# A nanobody against a DUF1573 domain-containing protein

Target sequence: MKKFIITAFIAVSGMIAQAQTTPEVENKKQADIAFDKETHDFGAIPQNIPATYTFTFKNSGKEPLIVTNAVASCGCTTPEWTKEPIMPGKKGFIKATYNAASLGVFNKAVTVMSNGKKGTLTLYIKGDVKAPGEIQPGSKTVN

Starting nanobody (VHH) sequence: QVQLQESGGGLVQAGGSLRLSCAASGNISRFLLIGWYRQAPGKEREFVAAITRSGFTAYADSVKGRFTISRDNAKNTVYLQMNSLKPEDTAVYYCASDLGTYWGQGTQVTVSS

This is the structural model for those sequences.
Amino acid sequence: MKKFIITAFIAVSGMIAQAQTTPEVENKKQADIAFDKETHDFGAIPQNIPATYTFTFKNSGKEPLIVTNAVASCGCTTPEWTKEPIMPGKKGFIKATYNAASLGVFNKAVTVMSNGKKGTLTLYIKGDVKAPGEIQPGSKTVN
Amino acid sequence: QVQLQESGGGLVQAGGSLRLSCAASGNISRFLLIGWYRQAPGKEREFVAAITRSGFTAYADSVKGRFTISRDNAKNTVYLQMNSLKPEDTAVYYCASDLGTYWGQGTQVTVSS
Repeated sequence: MKKFIITAFIAVSGMIAQAQTTPEVENKKQADIAFDKETHDFGAIPQNIPATYTFTFKNSGKEPLIVTNAVASCGCTTPEWTKEPIMPGKKGFIKATYNAASLGVFNKAVTVMSNGKKGTLTLYIKGDVKAPGEIQPGSKTVN
Repeated sequence: QVQLQESGGGLVQAGGSLRLSCAASGNISRFLLIGWYRQAPGKEREFVAAITRSGFTAYADSVKGRFTISRDNAKNTVYLQMNSLKPEDTAVYYCASDLGTYWGQGTQVTVSS
């Protein structure tokens, strides 16, 4: 006679939920753009000689910083900028060149767009364009 | 909505190589930046590498010289070539567009000694 021992199988339905760790979609680490200065005054400059200033900035954030665009308020100003992503603590630039074609006082904006916390930021270049041959008030037409 | 799908992860011995792929459901040229982050158990997510729409690249210092990011716009795919792998590279690798606007599901990379 074979005795069958029926062992009650206790099904422990411990579902260990493997929580897949998903990256936090909220960006608590951000890039941030910090300029040394945001306005440059060229002072008096000669007409038709382009004037250039380089604004330097640091990525003061914790993520790579990208300047997505830099747009001048007029076609008289040409921006150039660092195209590479700027790693935390590293520096980049926005270069602004004013063509100086129009005489007189100017104040021109360069709008900088980035993935930084500030998003959009405005730089200014200003000065006073003078006629190239003008040395003295009331110049003489002799000789 | 954009979906990102990683592939190419696995187990590899130290000194070995892997190539990760990130396939996008849409045109990757619309992203300003696409790249890779990684997260080891119990650690915060860290940036690994990224490539801009124009082809400029950036790397974390810990991977510079060993990892190379590239893109193939025709295939809507970004690649991470990982050479000279170390046990410290063990992590889940995530593809991300625009620094985390969209995330992939992740692919496990395990580097054994």

Residues are numbered sequentially along each chain, not by an antibody scheme. Every structure and outcome here was computed, and none comes from a measurement.

The site on this DUF1573 domain-containing protein included two loop segments, E63 to I66 and K83 to M87, along with T68 in a strand and K29 in a helix. In the starting model, the binder's CDR1 lay against target I66 and T68, its CDR2 against K83, E84 and P85, and its CDR3 against P64. The framework also took part, reaching target K29, E63, P64 and M87. Each step edited the baseline, meaning the best design so far, and was judged against it.

## CDR1 and CDR3

Step 1 was L32H+D98E+G100R, and in a word the prediction was better. Binder G100 had made no steady contact, whereas R100 formed a salt bridge with target E63 and a hydrogen bond to the backbone of target E26. H32 stayed on target T68 but gave up I66, and position 98 had no steady partner before or after. A long, positive side chain reaching an acidic residue is a plausible explanation, though no edit was tested alone. All three were carried forward.

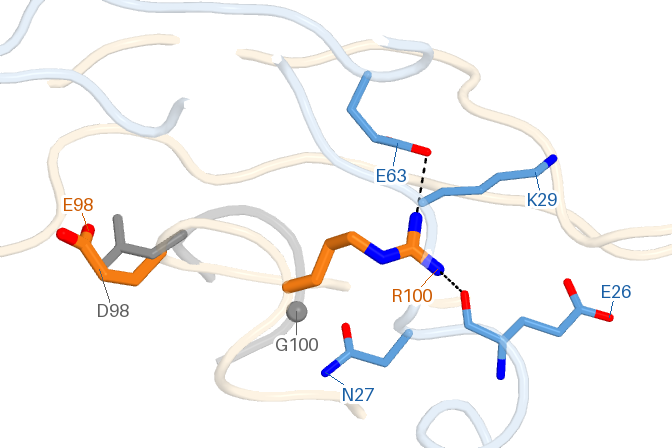
G100R and D98E near target E26, N27, K29 and E63, with old side chains in gray, new ones in orange and target residues in blue. Here and below, any dashes link polar atoms that lie close in one sampled model; the discussion ignores those that don't recur across predictions.

## Around the target's K83 to M87 loop

In step 2, F56G was engineered into the baseline and greatly loosened predicted binding. The binder's phenylalanine had rested against target K83 and E84, and with glycine the complex could not be modelled reliably. Charged residues have hydrocarbon stems that a ring can cover, and glycine presumably left these bare. The baseline kept F56.

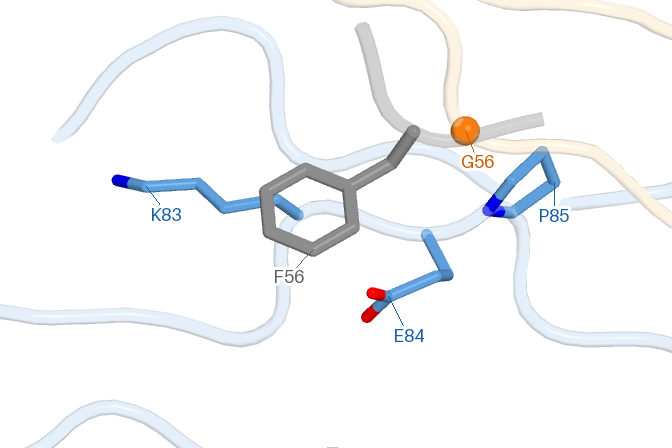
F56G beside target K83, E84 and P85.

For the F56I+L99F variant of step 3, predicted affinity rose. I56 preserved the packing against target K83 and E84. L99, which by now lay on target N115, gave way to a ring that covered S114 as well. Binder E98 also settled against target I66 and N115, with a hydrogen bond from its backbone to the latter, while binder Y37 lost its hydrogen bond to target E63. The broader CDR3 contact may explain the gain, but the edits were not separated. Both joined the baseline.

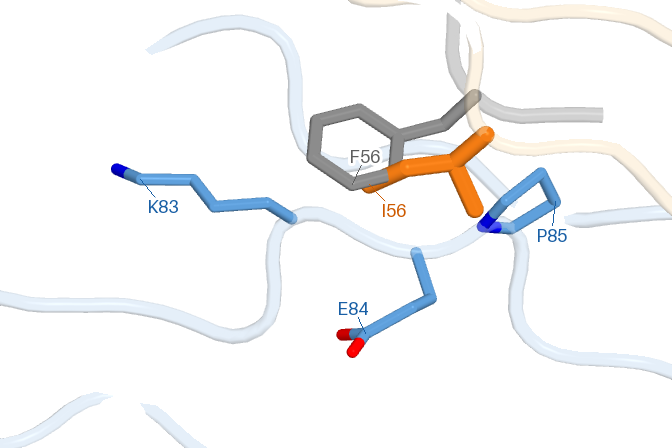
F56I beside target K83, E84 and P85.

Step 4 tried T52I+Y59N, and the computed verdict, put briefly, was much worse. Binder T52 had sat against target P85, while Y59 only grazed target M87. The variant had no dependable bound structure, so its contacts offered no explanation. Isoleucine may have crowded the proline, or the loss of tyrosine may have disturbed CDR2.

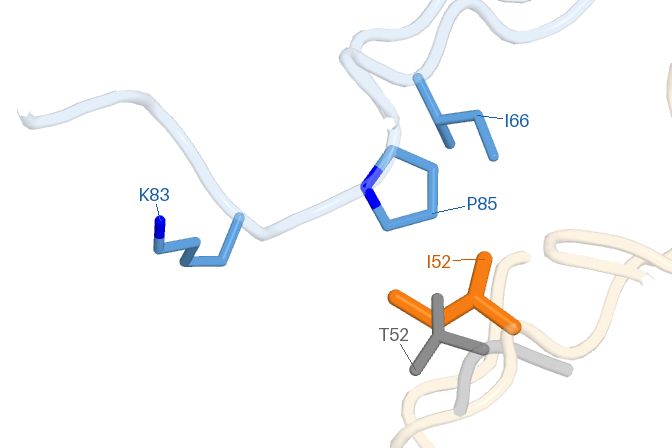
T52I among target I66, K83 and P85.

Built into the same baseline in step 5, T52R+A58R sharply weakened modelled binding. Both small binder residues had lain against target P85, and the variant could not be placed on the target with confidence. Two long, charged side chains probably did not fit around the proline ring, although either alone might have been responsible.

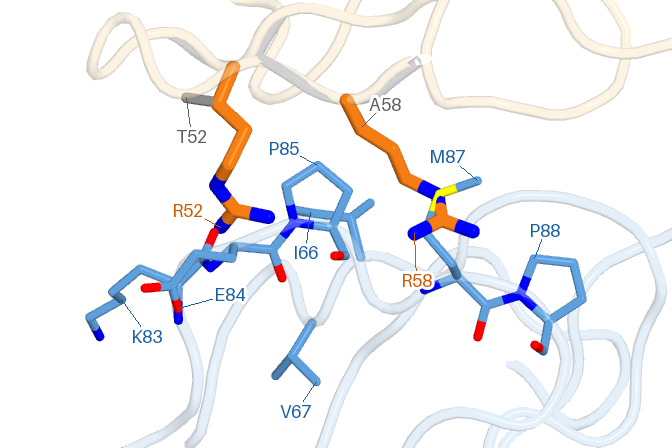
T52R+A58R laid onto the earlier design's pose, near target residues including I66, E84, P85 and M87.

## The surface from target P85 to I66, T68 and N115

With L33E in step 6, expected affinity fell steeply. The binder's leucine had touched both I66 and P85 of the target, and no trustworthy pose emerged with glutamate. Those partners are nonpolar, so a carboxylate between them would likely shed its water and get little in return.

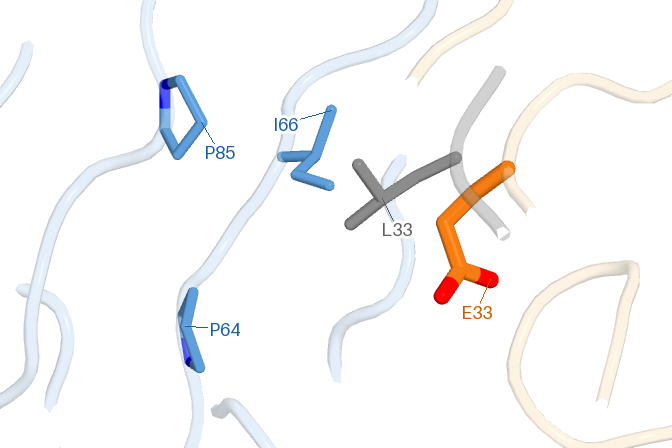
L33E facing target P64, I66 and P85.

Step 7 combined H32Y+Y59H+F99Y, and the one-word prediction was worse. Y32 still leaned on target T68, H59 lost the faint contact with target M87, and Y99 kept target N115 but not S114. The extra hydroxyl at 99 may have displaced the ring, but the cost cannot be assigned to one edit. None was kept.

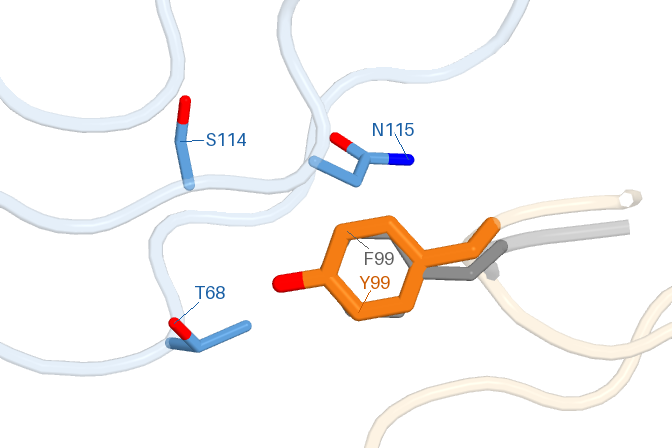
F99Y near target T68, S114 and N115, with the old binder laid onto the new pose.

Introduced in step 8, I56G+E98D loosened predicted binding a great deal. I56 had covered target K83 and E84, and E98 had engaged target I66 and N115. The variant gave no reliable complex. Glycine at 56 had already been damaging alone in step 2, so this result said little about the shorter acid at 98.

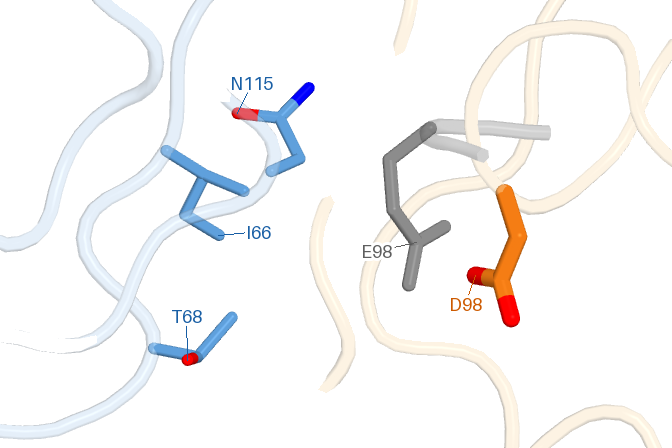
E98D near target I66, T68 and N115.

For the L33M variant in step 9, computed affinity went up. M33 met the same target residues as leucine, I66 and P85, while the binder shifted its pose. The contacts alone did not explain the gain, but a flexible, unbranched side chain may fit this nonpolar patch more closely without the charge that glutamate brought. M33 entered the baseline.

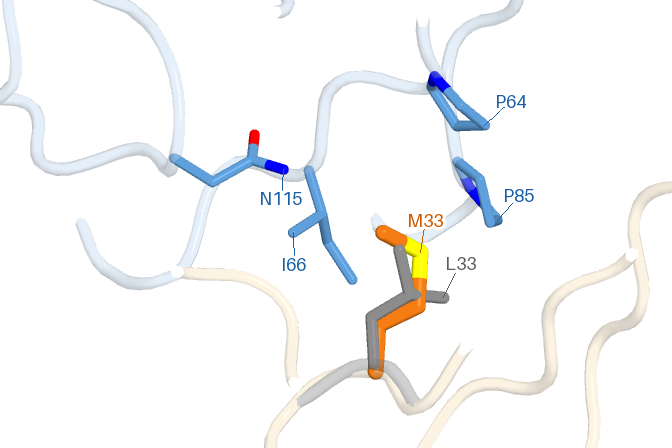
L33M among target P64, I66, P85 and N115, with the old binder laid onto the new pose.

## The CDR2 face

Step 10 was A58G, and its prediction can be summed up as far worse. The binder's alanine had pressed against target P85, whereas glycine merely brushed target M87. The pose moved, and added packing of binder R100 on target E63 did not compensate. A single methyl group apparently mattered, either by filling the space beside the proline or by keeping the backbone less flexible.

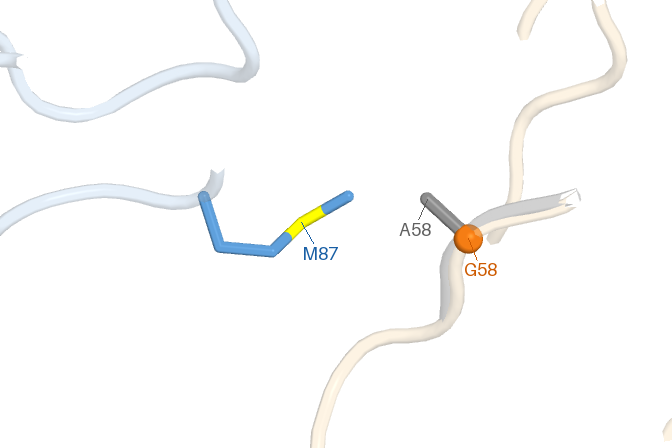
A58G near target M87, with the old binder laid onto the new pose.

Placed in the baseline in step 11, I56N+Y59A weakened expected binding. I56 had been lying on target E84 and P85, and N56 retained only E84. Position 59 stayed in marginal contact with target M87, and binder R100 again gained packing on target E63. The result fits a preference for a large nonpolar residue at 56, though Y59A may have contributed. Both edits were dropped.

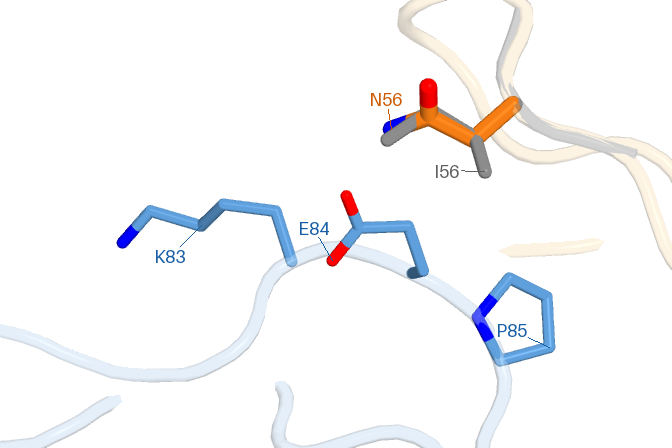
I56N beside target K83, E84 and P85, with the old binder laid onto the new pose.

## Target N115, T68 and the charged residues of the site

For E98I in step 12, predicted affinity dropped far below the baseline's. Isoleucine still touched target N115 but lost the backbone hydrogen bond to it and the packing on target I66. The pose shifted, and binder H32 lost a hydrogen bond that it had been making to the backbone of target T68. A side chain branched close to the main chain may have changed how CDR3 sat, with effects reaching CDR1.

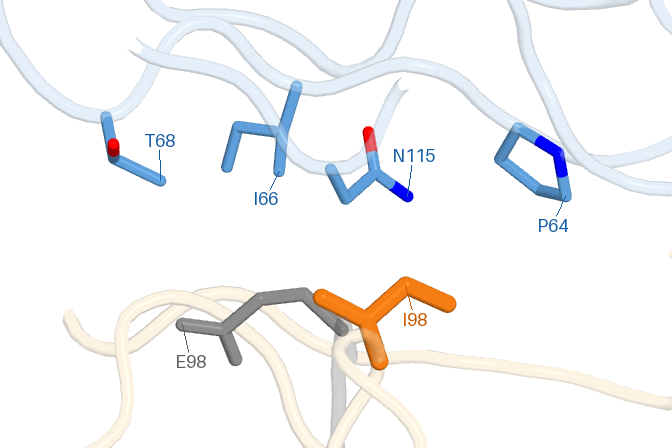
E98I among target P64, I66, T68 and N115.

Step 13, H32L+M33L, restored the starting CDR1, and the modelled result was, in short, much worse. In a shifted pose, L33 kept target I66 and P85, while L32 lay against target T68 without histidine's hydrogen bond. Step 9 had already favored methionine at 33. Leucine's inability to form a side-chain hydrogen bond at 32 may have added to the loss.

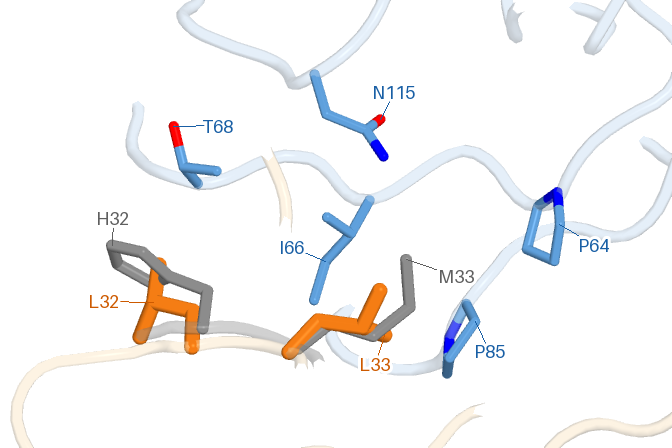
H32L+M33L near target P64, I66, T68, P85 and N115.

Engineered into the baseline in step 14, Y59F+R100D loosened computed binding. F59 skimmed target M87 much as tyrosine had. R100's salt bridge to target E63 disappeared, and D100 found no steady partner, as might be expected of an acid near another acid. The pose moved and binder R45 paired with target E63 instead. Charge reversal seems the likelier cause, but it was not tested alone. The baseline was unchanged.

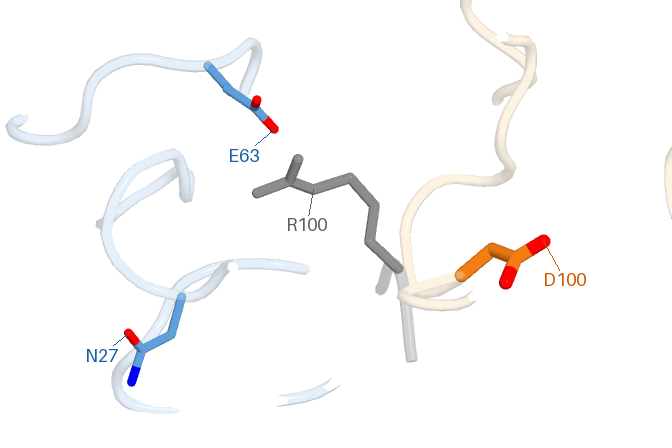
R100D near target N27 and E63.

For I56F+Y102T in step 15, predicted affinity rose above the baseline's. The pose shifted, and F56 lay on target K83 and E84, where isoleucine had covered E84 and P85. Y102 had only just reached target T21, and T102 made no steady contact. The ring may cover the lysine stem better, but Y102T could also have helped. Step 3 had made the opposite exchange at 56, also with a second edit, so neither step ranked the two residues cleanly. Both edits were kept.

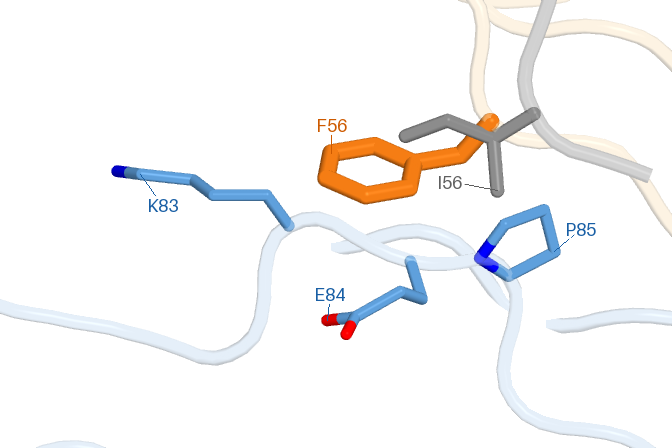
I56F beside target K83, E84 and P85.

Step 16 was E98N, and the prediction, in two words, was far worse. Binder E98 had packed against target N115 and hydrogen-bonded to it through its backbone. N98 made only glancing contact with target I66, T68 and N115, and in the altered pose binder W103 met target P23. Asparagine is polar but shorter and uncharged, so glutamate's reach or charge may have helped hold the loop in place. The edit was discarded.

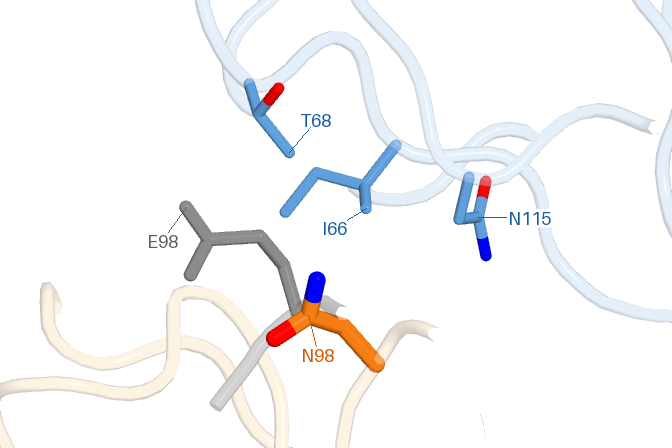
E98N near target I66, T68 and N115.

## The interface as a whole

The best design came from step 15, and its predicted binding was far better than the starting nanobody's, with a confidently modelled interface. It carried L32H+L33M+D98E+L99F+G100R+Y102T, and position 56 had returned to phenylalanine.

Final sequence: QVQLQESGGGLVQAGGSLRLSCAASGNISRFHMIGWYRQAPGKEREFVAAITRSGFTAYADSVKGRFTISRDNAKNTVYLQMNSLKPEDTAVYYCASEFRTTWGQGTQVTVSS

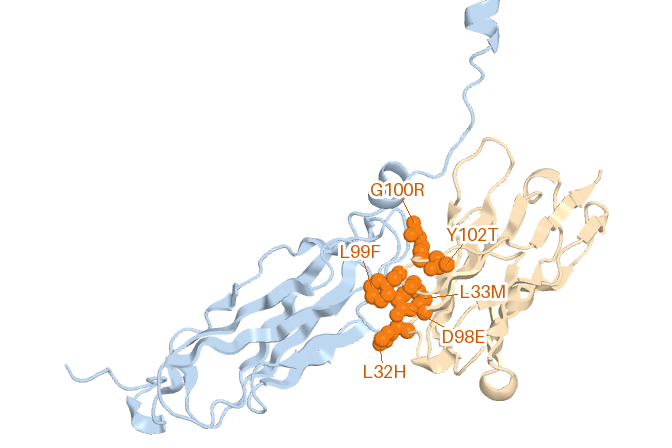
The final complex, with the target in pale blue, the binder in pale orange and side chains that differ from the start as orange spheres.

The predictions favored close, largely nonpolar packing around target I66 and P85, supplied by methionine at binder position 33 and the small residues T52 and A58. Position 56 called for a large hydrophobic side chain, phenylalanine or isoleucine, against the target's K83 to P85 stretch. Histidine was the preferred residue at 32, beside target T68.

In CDR3, the models favored glutamate at 98 against target N115, phenylalanine at 99 across target S114 and N115, and arginine at 100, which ended up salt-bridged to target E26 and E63. Support for the choices at 32, 52, 99 and 100 came only from combined edits. Framework R45 held target K29, and framework F47 covered target P64 and M87, but neither was varied.

The clearest things to avoid, by these predictions, were glycine at binder 56 or 58, an acid at 33, and isoleucine or asparagine at 98. Combined edits also argued against added bulk at 52 and 58, replacing Y59, and a negative charge at 100.